Designing a minibinder against a Methanoregulaceae anti-sigma-factor antagonist

Target, an anti-sigma-factor antagonist (possibly one domain of it): MDLPETTFTLTVAKHDTAAILSVKGRIDATTAGEFEGAINSHIGMGERQIILDLSGLAYISSGGLRVLLATAKKLHSNGDRFVLCGLSVEVQKVMNLAGFTTIFSIYATVSDALAAVSSPK

Starting binder, 70 residues: PSIEYLRTLTLDELFALRREEYAIYQGLFSEFASKHRGIRDDTDEVIEQIMRKLKILFDIGAVIKEKLAQ

Predicted structure:
Amino acid sequence: MDLPETTFTLTVAKHDTAAILSVKGRIDATTAGEFEGAINSHIGMGERQIILDLSGLAYISSGGLRVLLATAKKLHSNGDRFVLCGLSVEVQKVMNLAGFTTIFSIYATVSDALAAVSSPK
Amino acid sequence: PSIEYLRTLTLDELFALRREEYAIYQGLFSEFASKHRGIRDDTDEVIEQIMRKLKILFDIGAVIKEKLAQ
């Protein structure tokens, strides 16, 4: 096991005009601030399209959900794209209950998300 | 409401409470969505209100799950 299950990591890969931010571990009260800081850092670099890959995410707290809302507000005001992918069954249930599917574009995989942001519609 | 209080409710009461709280939540969420078409305003307060209601909804769901597991 190269990474502890209780830690948070975020990695970035660029693909054309999109940045893929891949999260691993848990987003809880102790890591939500680091999660927000990492996202905001990449927004500040002028990325027009951000794909948040949550396939490695085991858990997201209410603090993590707050970060998603704040990110959506920030990118929406700039006309930028912010899409999610790879949600676990548990995280998907939370997103559905909260109604986040009405404002977030959520895809099954990174490949699906990349295809979507490559389409002009 | 505290999670201890929620545990004192019946399943029917919990479902009714969730319905009421979700309606309030949807109103806040709609307000948030309408206020983000342009420039920054006091939407951080709306986000805080949204997150407070969402916590209540999550706690209700957790207690329902506890009761159904028995």

The target's site is mostly helical. It has a nonpolar patch (L65, L69, V94, L97, A98, F100 and I103) along with the more polar S62, R66, K73 and H76. The binder meets it with Y25, F29, F32 and H36 from helix 2, and with T43, D44, E48, M51, L54 and F58 from helix 3.

All structures and binding effects here are predicted by computation, not measured. Each candidate is made from and compared with the baseline, the best design so far.

1. Problem: What does F29D do in binder helix 2? Solution: Predicted affinity decreases. F29 rests against target G99, F100 and I103, whereas the candidate cannot be placed reliably on the target. A short, charged side chain probably suits this nonpolar patch poorly.

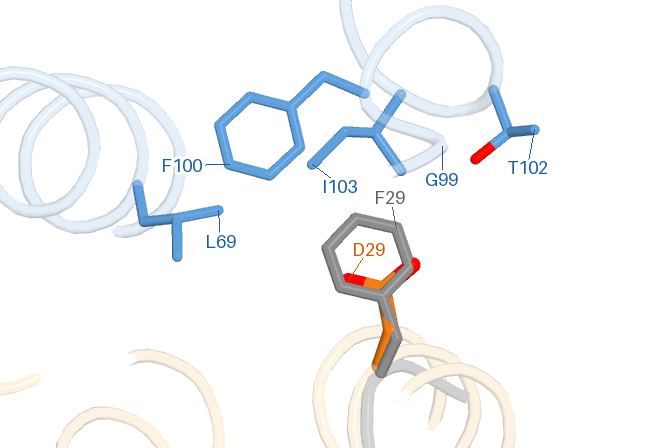
F29D overlaid on the baseline pose near target G99, F100 and I103, with the old side chain gray, the new one orange and target residues blue. Throughout, dashed lines are the polar contacts of just the one model drawn; the description keeps to bonds found in a majority of the models.

2. Problem: How do L54I and F58L fare together in helix 3? Solution: The candidate is expected to be a weaker binder. L54 touches target A98, and F58 covers target L65, V94 and L97. Both replacements are nonpolar, yet the binding arrangement becomes uncertain, suggesting that shape matters at one or both positions.

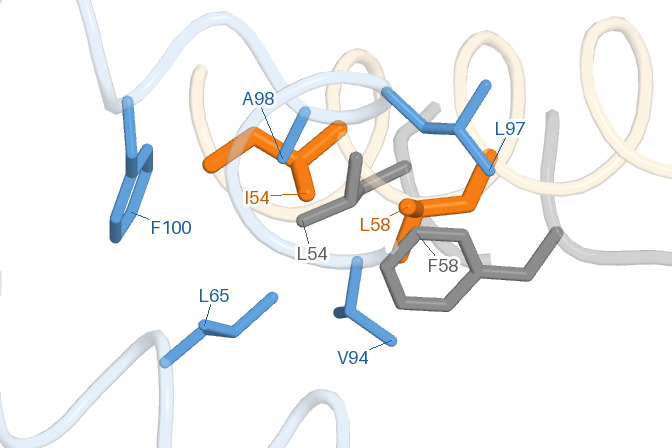
L54I and F58L with target L65, V94, L97 and A98.

3. Problem: What follows from pairing Y25F with L54N? Solution: Predicted affinity falls. Both original residues contact target A98, and Y25 also hydrogen-bonds to its backbone. The candidate has no dependable pose. The missing hydroxyl, the added polarity at 54, or both could be responsible.

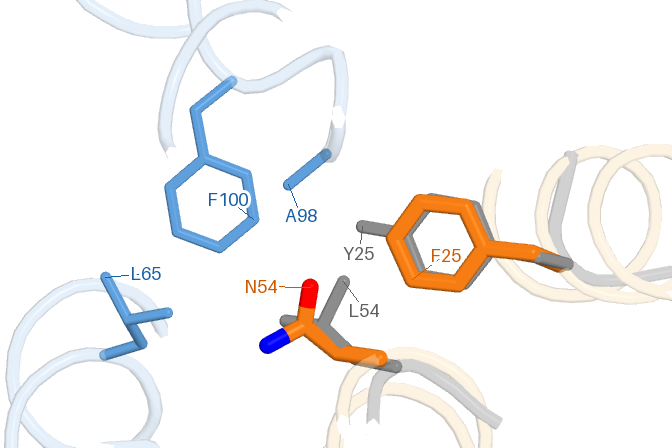
Y25F and L54N overlaid on the baseline pose near target L65, A98 and F100.

4. Problem: What is the effect of H36F in helix 2? Solution: Predicted affinity increases, and H36F enters the baseline. H36 makes a backbone hydrogen bond with target H76, while F36 lies against target A72, K73 and H76. Its nonpolar ring plausibly fits their carbon-rich portions better. Elsewhere, binder Y22 gains a hydrogen bond to the target's L97 backbone, and binder L54 and F58 reach target L65 and S61, respectively.

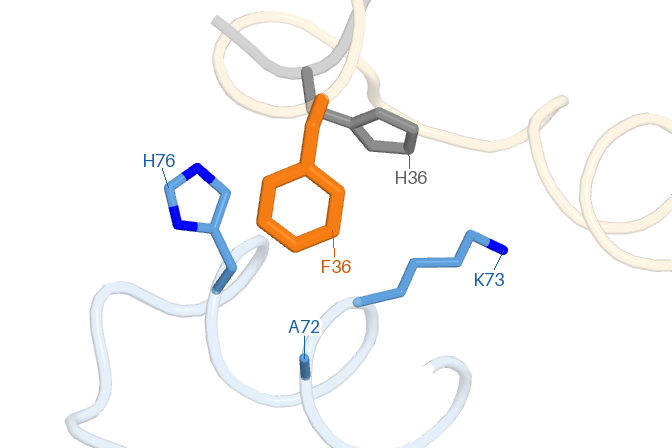
H36F with target A72, K73 and H76, the old binder overlaid on the new pose.

5. Problem: How does F29S compare? Solution: It is expected to be a much weaker binder. The ring that meets target G99, F100 and I103 is gone, and no reliable placement emerges. Since neutral serine loses ground as aspartate does, the missing nonpolar bulk is a likely common cause.

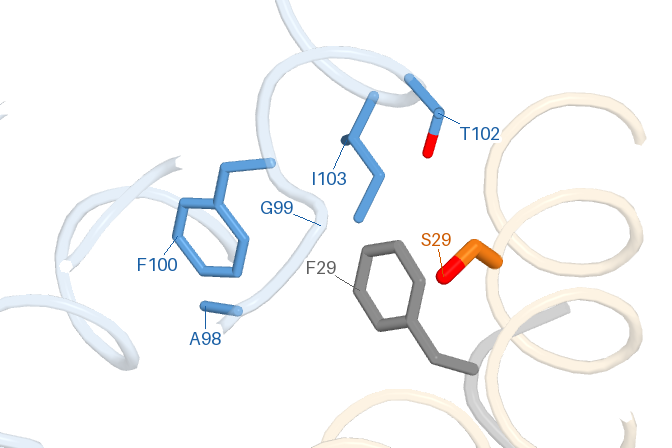
F29S beside target G99, F100 and I103.

6. Problem: What happens with I39K in the loop and D44Q in helix 3? Solution: Predicted affinity increases greatly, and both replacements carry forward. I39 has no steady partner, but K39 leans on target H76, perhaps through its long carbon chain. D44's salt bridge to target K73 gives way to a glancing contact from Q44. Binder F32 gains target I103, while binder M51 and L54 lose target L65 and A98, respectively. Neither replacement can be credited alone.

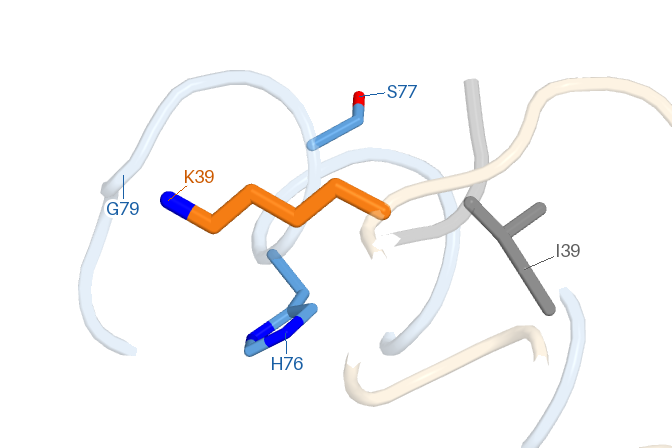
I39K with target H76, S77 and G79.

7. Problem: What does adding a hydroxyl through F36Y do? Solution: Predicted affinity decreases sharply. In this baseline, F36 contacts target A72, H76 and I103 and makes a backbone hydrogen bond with H76. Y36 touches A72, K73 and H76 but lacks that bond and the I103 contact. Binder Y22 also loses its bond to target L97, and binder F58 leaves target S61. Accommodating the hydroxyl may shift the binder.

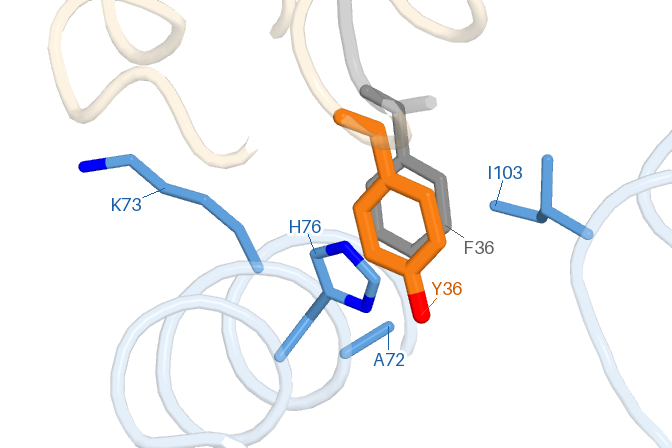
F36Y among target A72, K73, H76 and I103.

8. Problem: What about F36L? Solution: The candidate is expected to be a far weaker binder. L36 keeps the interactions with target H76 but misses A72 and I103. Binder K39 loses target H76, and binder F58 loses target S61 and L65. Nonpolar character apparently is not enough without the ring's reach and flat face.

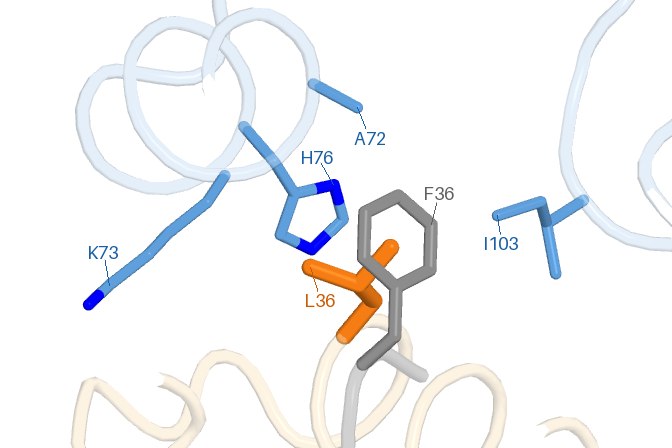
F36L among target A72, K73, H76 and I103.

9. Problem: How do K39D and E48Q act together? Solution: Predicted affinity drops steeply. K39 touches target H76 and E48 forms a salt bridge with target R66, but neither new residue finds a steady partner. Hydrogen bonds from binder F36 to target H76 and from binder T43 to target K73 also disappear. The shorter, oppositely charged residue at 39 and the neutral one at 48 could each contribute.

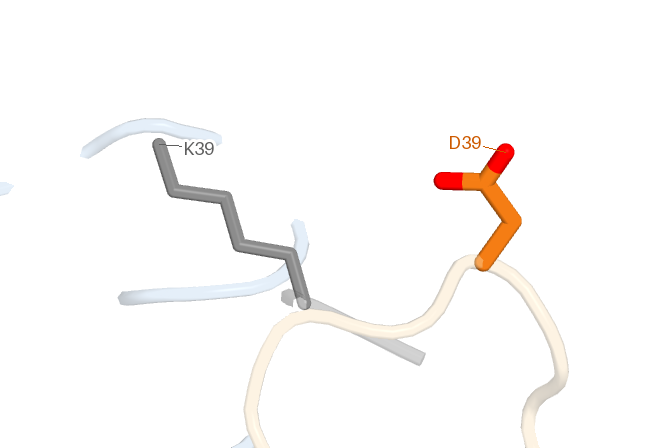
K39D, with the old binder overlaid on the new pose and no target residue near enough to draw.

10. Problem: What does D41Q do in the loop? Solution: Predicted affinity is about the same, so the baseline keeps D41. The aspartate has no lasting target contact, and Q41 only brushes target K73. This position seems peripheral to the interface.

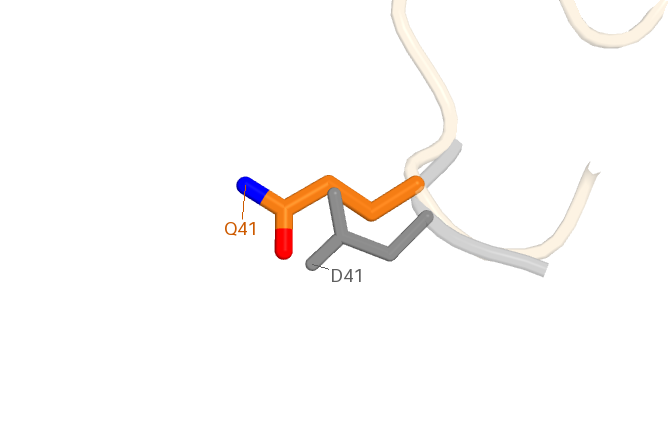
D41Q, with no target residue near enough to draw.

11. Problem: What results from F36T with T43D? Solution: A much weaker binder is expected. D43 trades a hydrogen bond to target K73 for packing and a salt bridge. T36, however, loses target A72 and I103 and merely grazes K73, H76 and S77. Binder Y22, K39 and F58 lose their links to target L97, H76 and S61, respectively. Losing the ring probably outweighs any benefit of the bridge, though T43D is not tested alone.

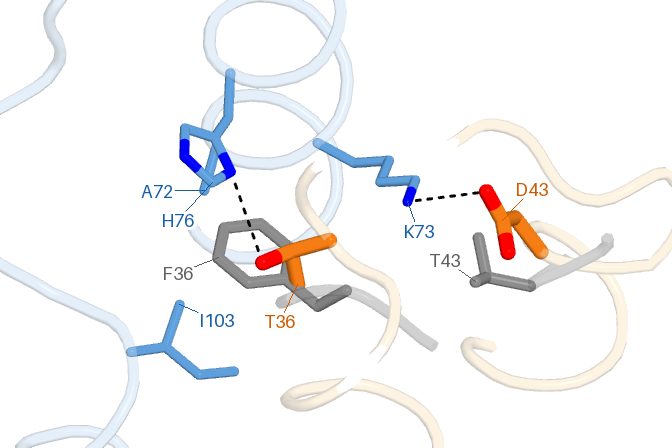
F36T and T43D with target A72, K73, H76 and I103.

12. Problem: How does F36S fare? Solution: There is a large decrease in predicted affinity. Packing against target A72, H76 and I103 gives way to a hydrogen bond between the backbones of binder S36 and target S77. Binder Y22, K39 and F58 lose the same links as in candidate 11. The new bond appears to be a poor substitute for the ring.

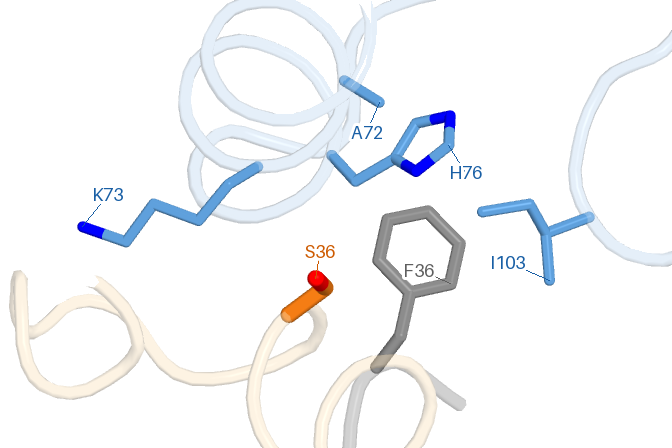
F36S among target A72, K73, H76 and I103.

13. Problem: What is the effect of F32Y in helix 2? Solution: Predicted affinity holds roughly steady, and F32 stays. Y32 keeps target I103 but loses L69. Meanwhile, a backbone hydrogen bond from binder R40 to target K73 replaces the bond from binder T43. These changes may offset one another, and a hydroxyl seems easier to accommodate here than at 36.

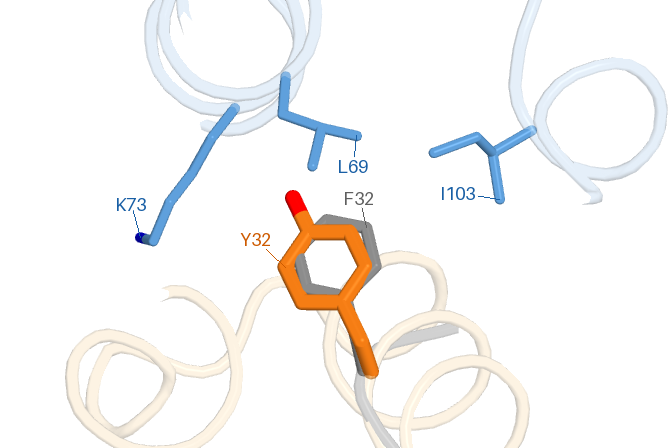
F32Y beside target L69, K73 and I103.

14. Problem: What does E48D do in helix 3? Solution: The candidate is expected to bind about equally well, and the baseline retains E48. Both acids form a salt bridge with target R66, which suggests that the pairing tolerates a shorter side chain.

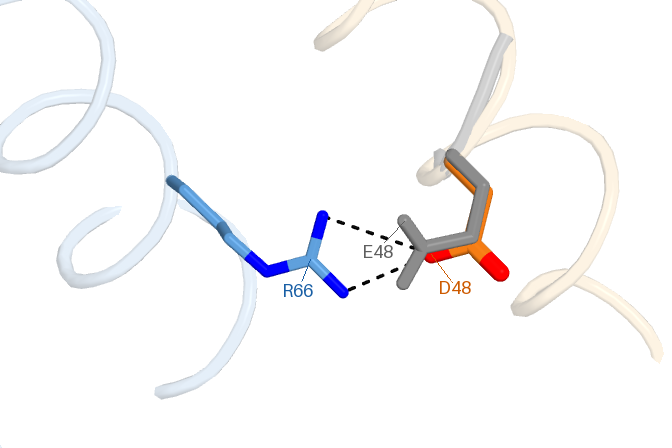
E48D with target R66.

15. Problem: What follows from Y25D? Solution: Predicted affinity decreases greatly. Y25 lies against target A98 and hydrogen-bonds to its backbone, while the candidate has no trustworthy pose. Aspartate is probably too short to do either job, and it would bring charge toward a nonpolar surface.

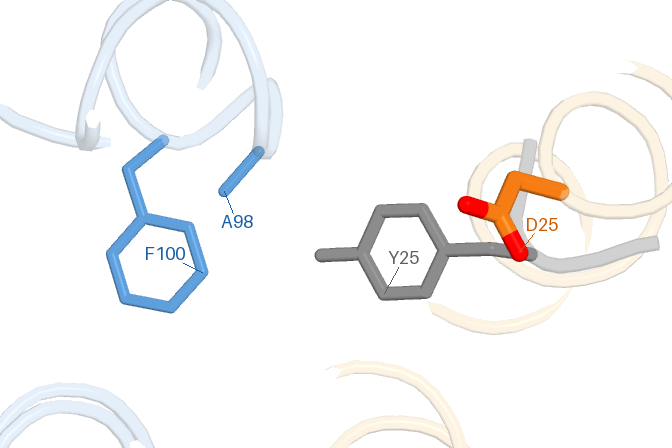
Y25D overlaid on the baseline pose near target A98 and F100.

16. Problem: How do F29Y and F36Y fare together? Solution: This is expected to be a far weaker binder. F29 covers target G99, F100 and I103, and F36 covers target A72, H76 and I103. With both hydroxyls added, placement becomes uncertain. F36Y is already costly alone, so the effect of F29Y remains unknown.

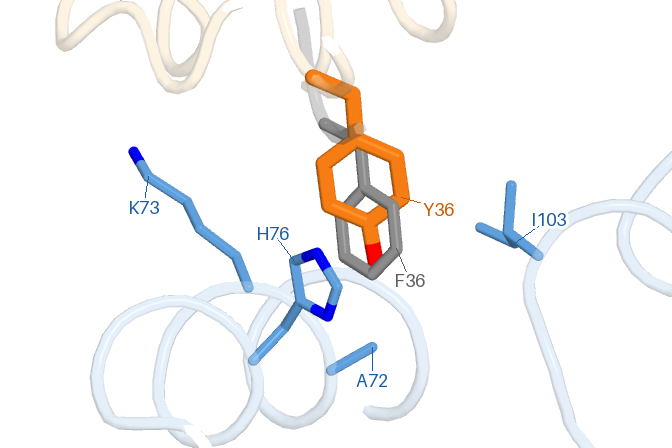
F36Y overlaid on the baseline pose near target A72, K73, H76 and I103.

17. Problem: What if F36Y comes with L54F? Solution: Predicted affinity again falls sharply. F36 meets target A72, H76 and I103, and binder L54 meets target L65, but the candidate's contacts cannot be assigned reliably. The larger residue at 54 does not make up for F36Y, and its own effect is unresolved.

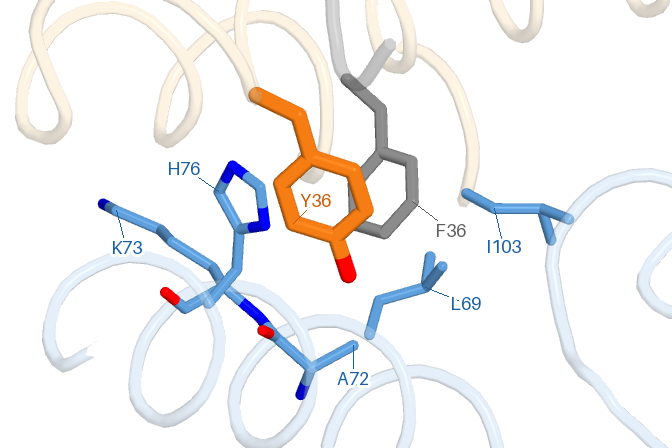
F36Y with target L69, A72, K73, H76 and I103.

18. Problem: What does F58W do in helix 3? Solution: A much weaker binder is predicted. W58 keeps F58's contacts with target S61, S62 and L65, adds V94, and hydrogen-bonds to target Y59. The contacts do not explain the loss, although the bulkier ring may fit with strain.

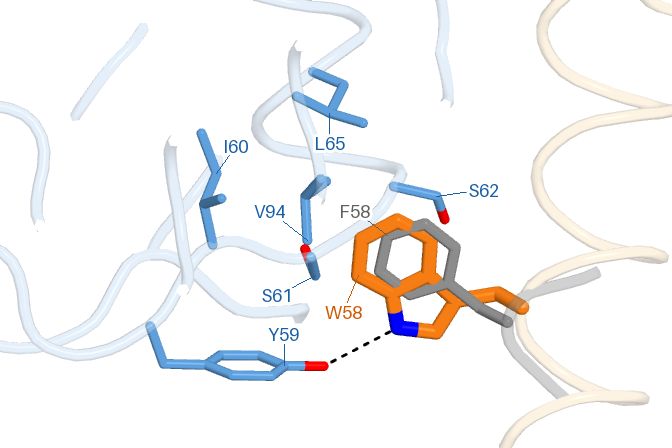
F58W with target Y59, S61, S62, L65 and V94.

19. Problem: How does M51E fare in helix 3? Solution: Predicted affinity increases, and the candidate becomes the baseline. M51 touches target S62 and R66. E51 keeps both, adds target G63 and forms a salt bridge with R66, so charge pairing plausibly explains the gain. Binder K39 and I47 also reach target S77 and R66, respectively. The backbone of binder R40 takes over from T43 in hydrogen bonding to target K73, and binder F58 loses target S62.

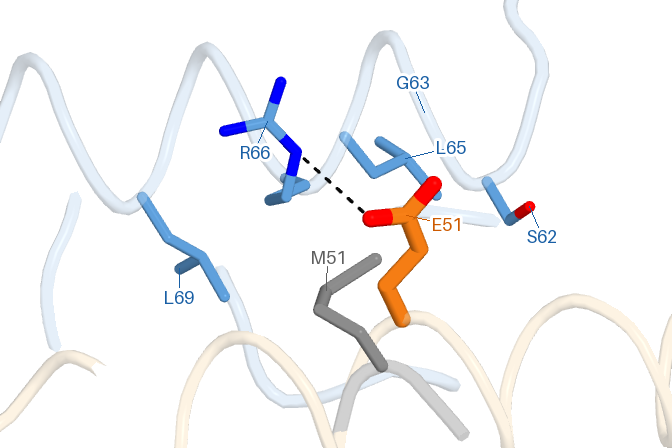
M51E beside target S62, G63 and R66.

The best design carries H36F, I39K, D44Q and M51E, and is expected to be a much stronger binder than the starting design. Its interface is modelled with confidence.

Final sequence: PSIEYLRTLTLDELFALRREEYAIYQGLFSEFASKFRGKRDDTQEVIEQIERKLKILFDIGAVIKEKLAQ

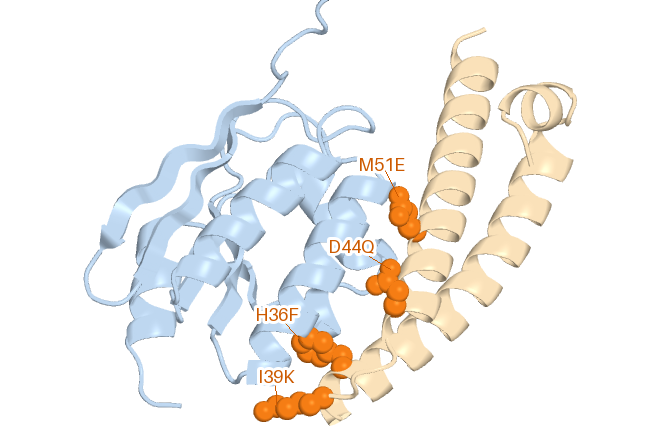
The final complex, with the target pale blue, the binder pale orange and side chains that differ from the start as orange spheres.

What does this target want from a binder? The predictions favor aromatic residues along its nonpolar surface. Binder Y25 engages target A98 and its backbone, binder F29 covers target G99, F100 and I103, and binder F58 meets target S61, L65 and V94. At binder position 36, facing target A72, K73, H76 and I103, phenylalanine is preferred over every alternative tried. Position 32 accepts phenylalanine or tyrosine. Leucine remains at 54, although its alternatives are tested only alongside other replacements.

On the polar side, the predictions favor acids near target R66: glutamate at binder position 51 and either glutamate or aspartate at 48. Binder K39, beside target H76 and S77, is favored in combination with Q44, and a salt bridge to target K73 appears dispensable.

The predictions argue against aspartate at binder position 25, small polar residues at 29 or 36, leucine or tyrosine at 36, and tryptophan at 58. At these aromatic positions, they favor a ring of suitable size and polarity over a replacement that simply adds a hydrogen bond.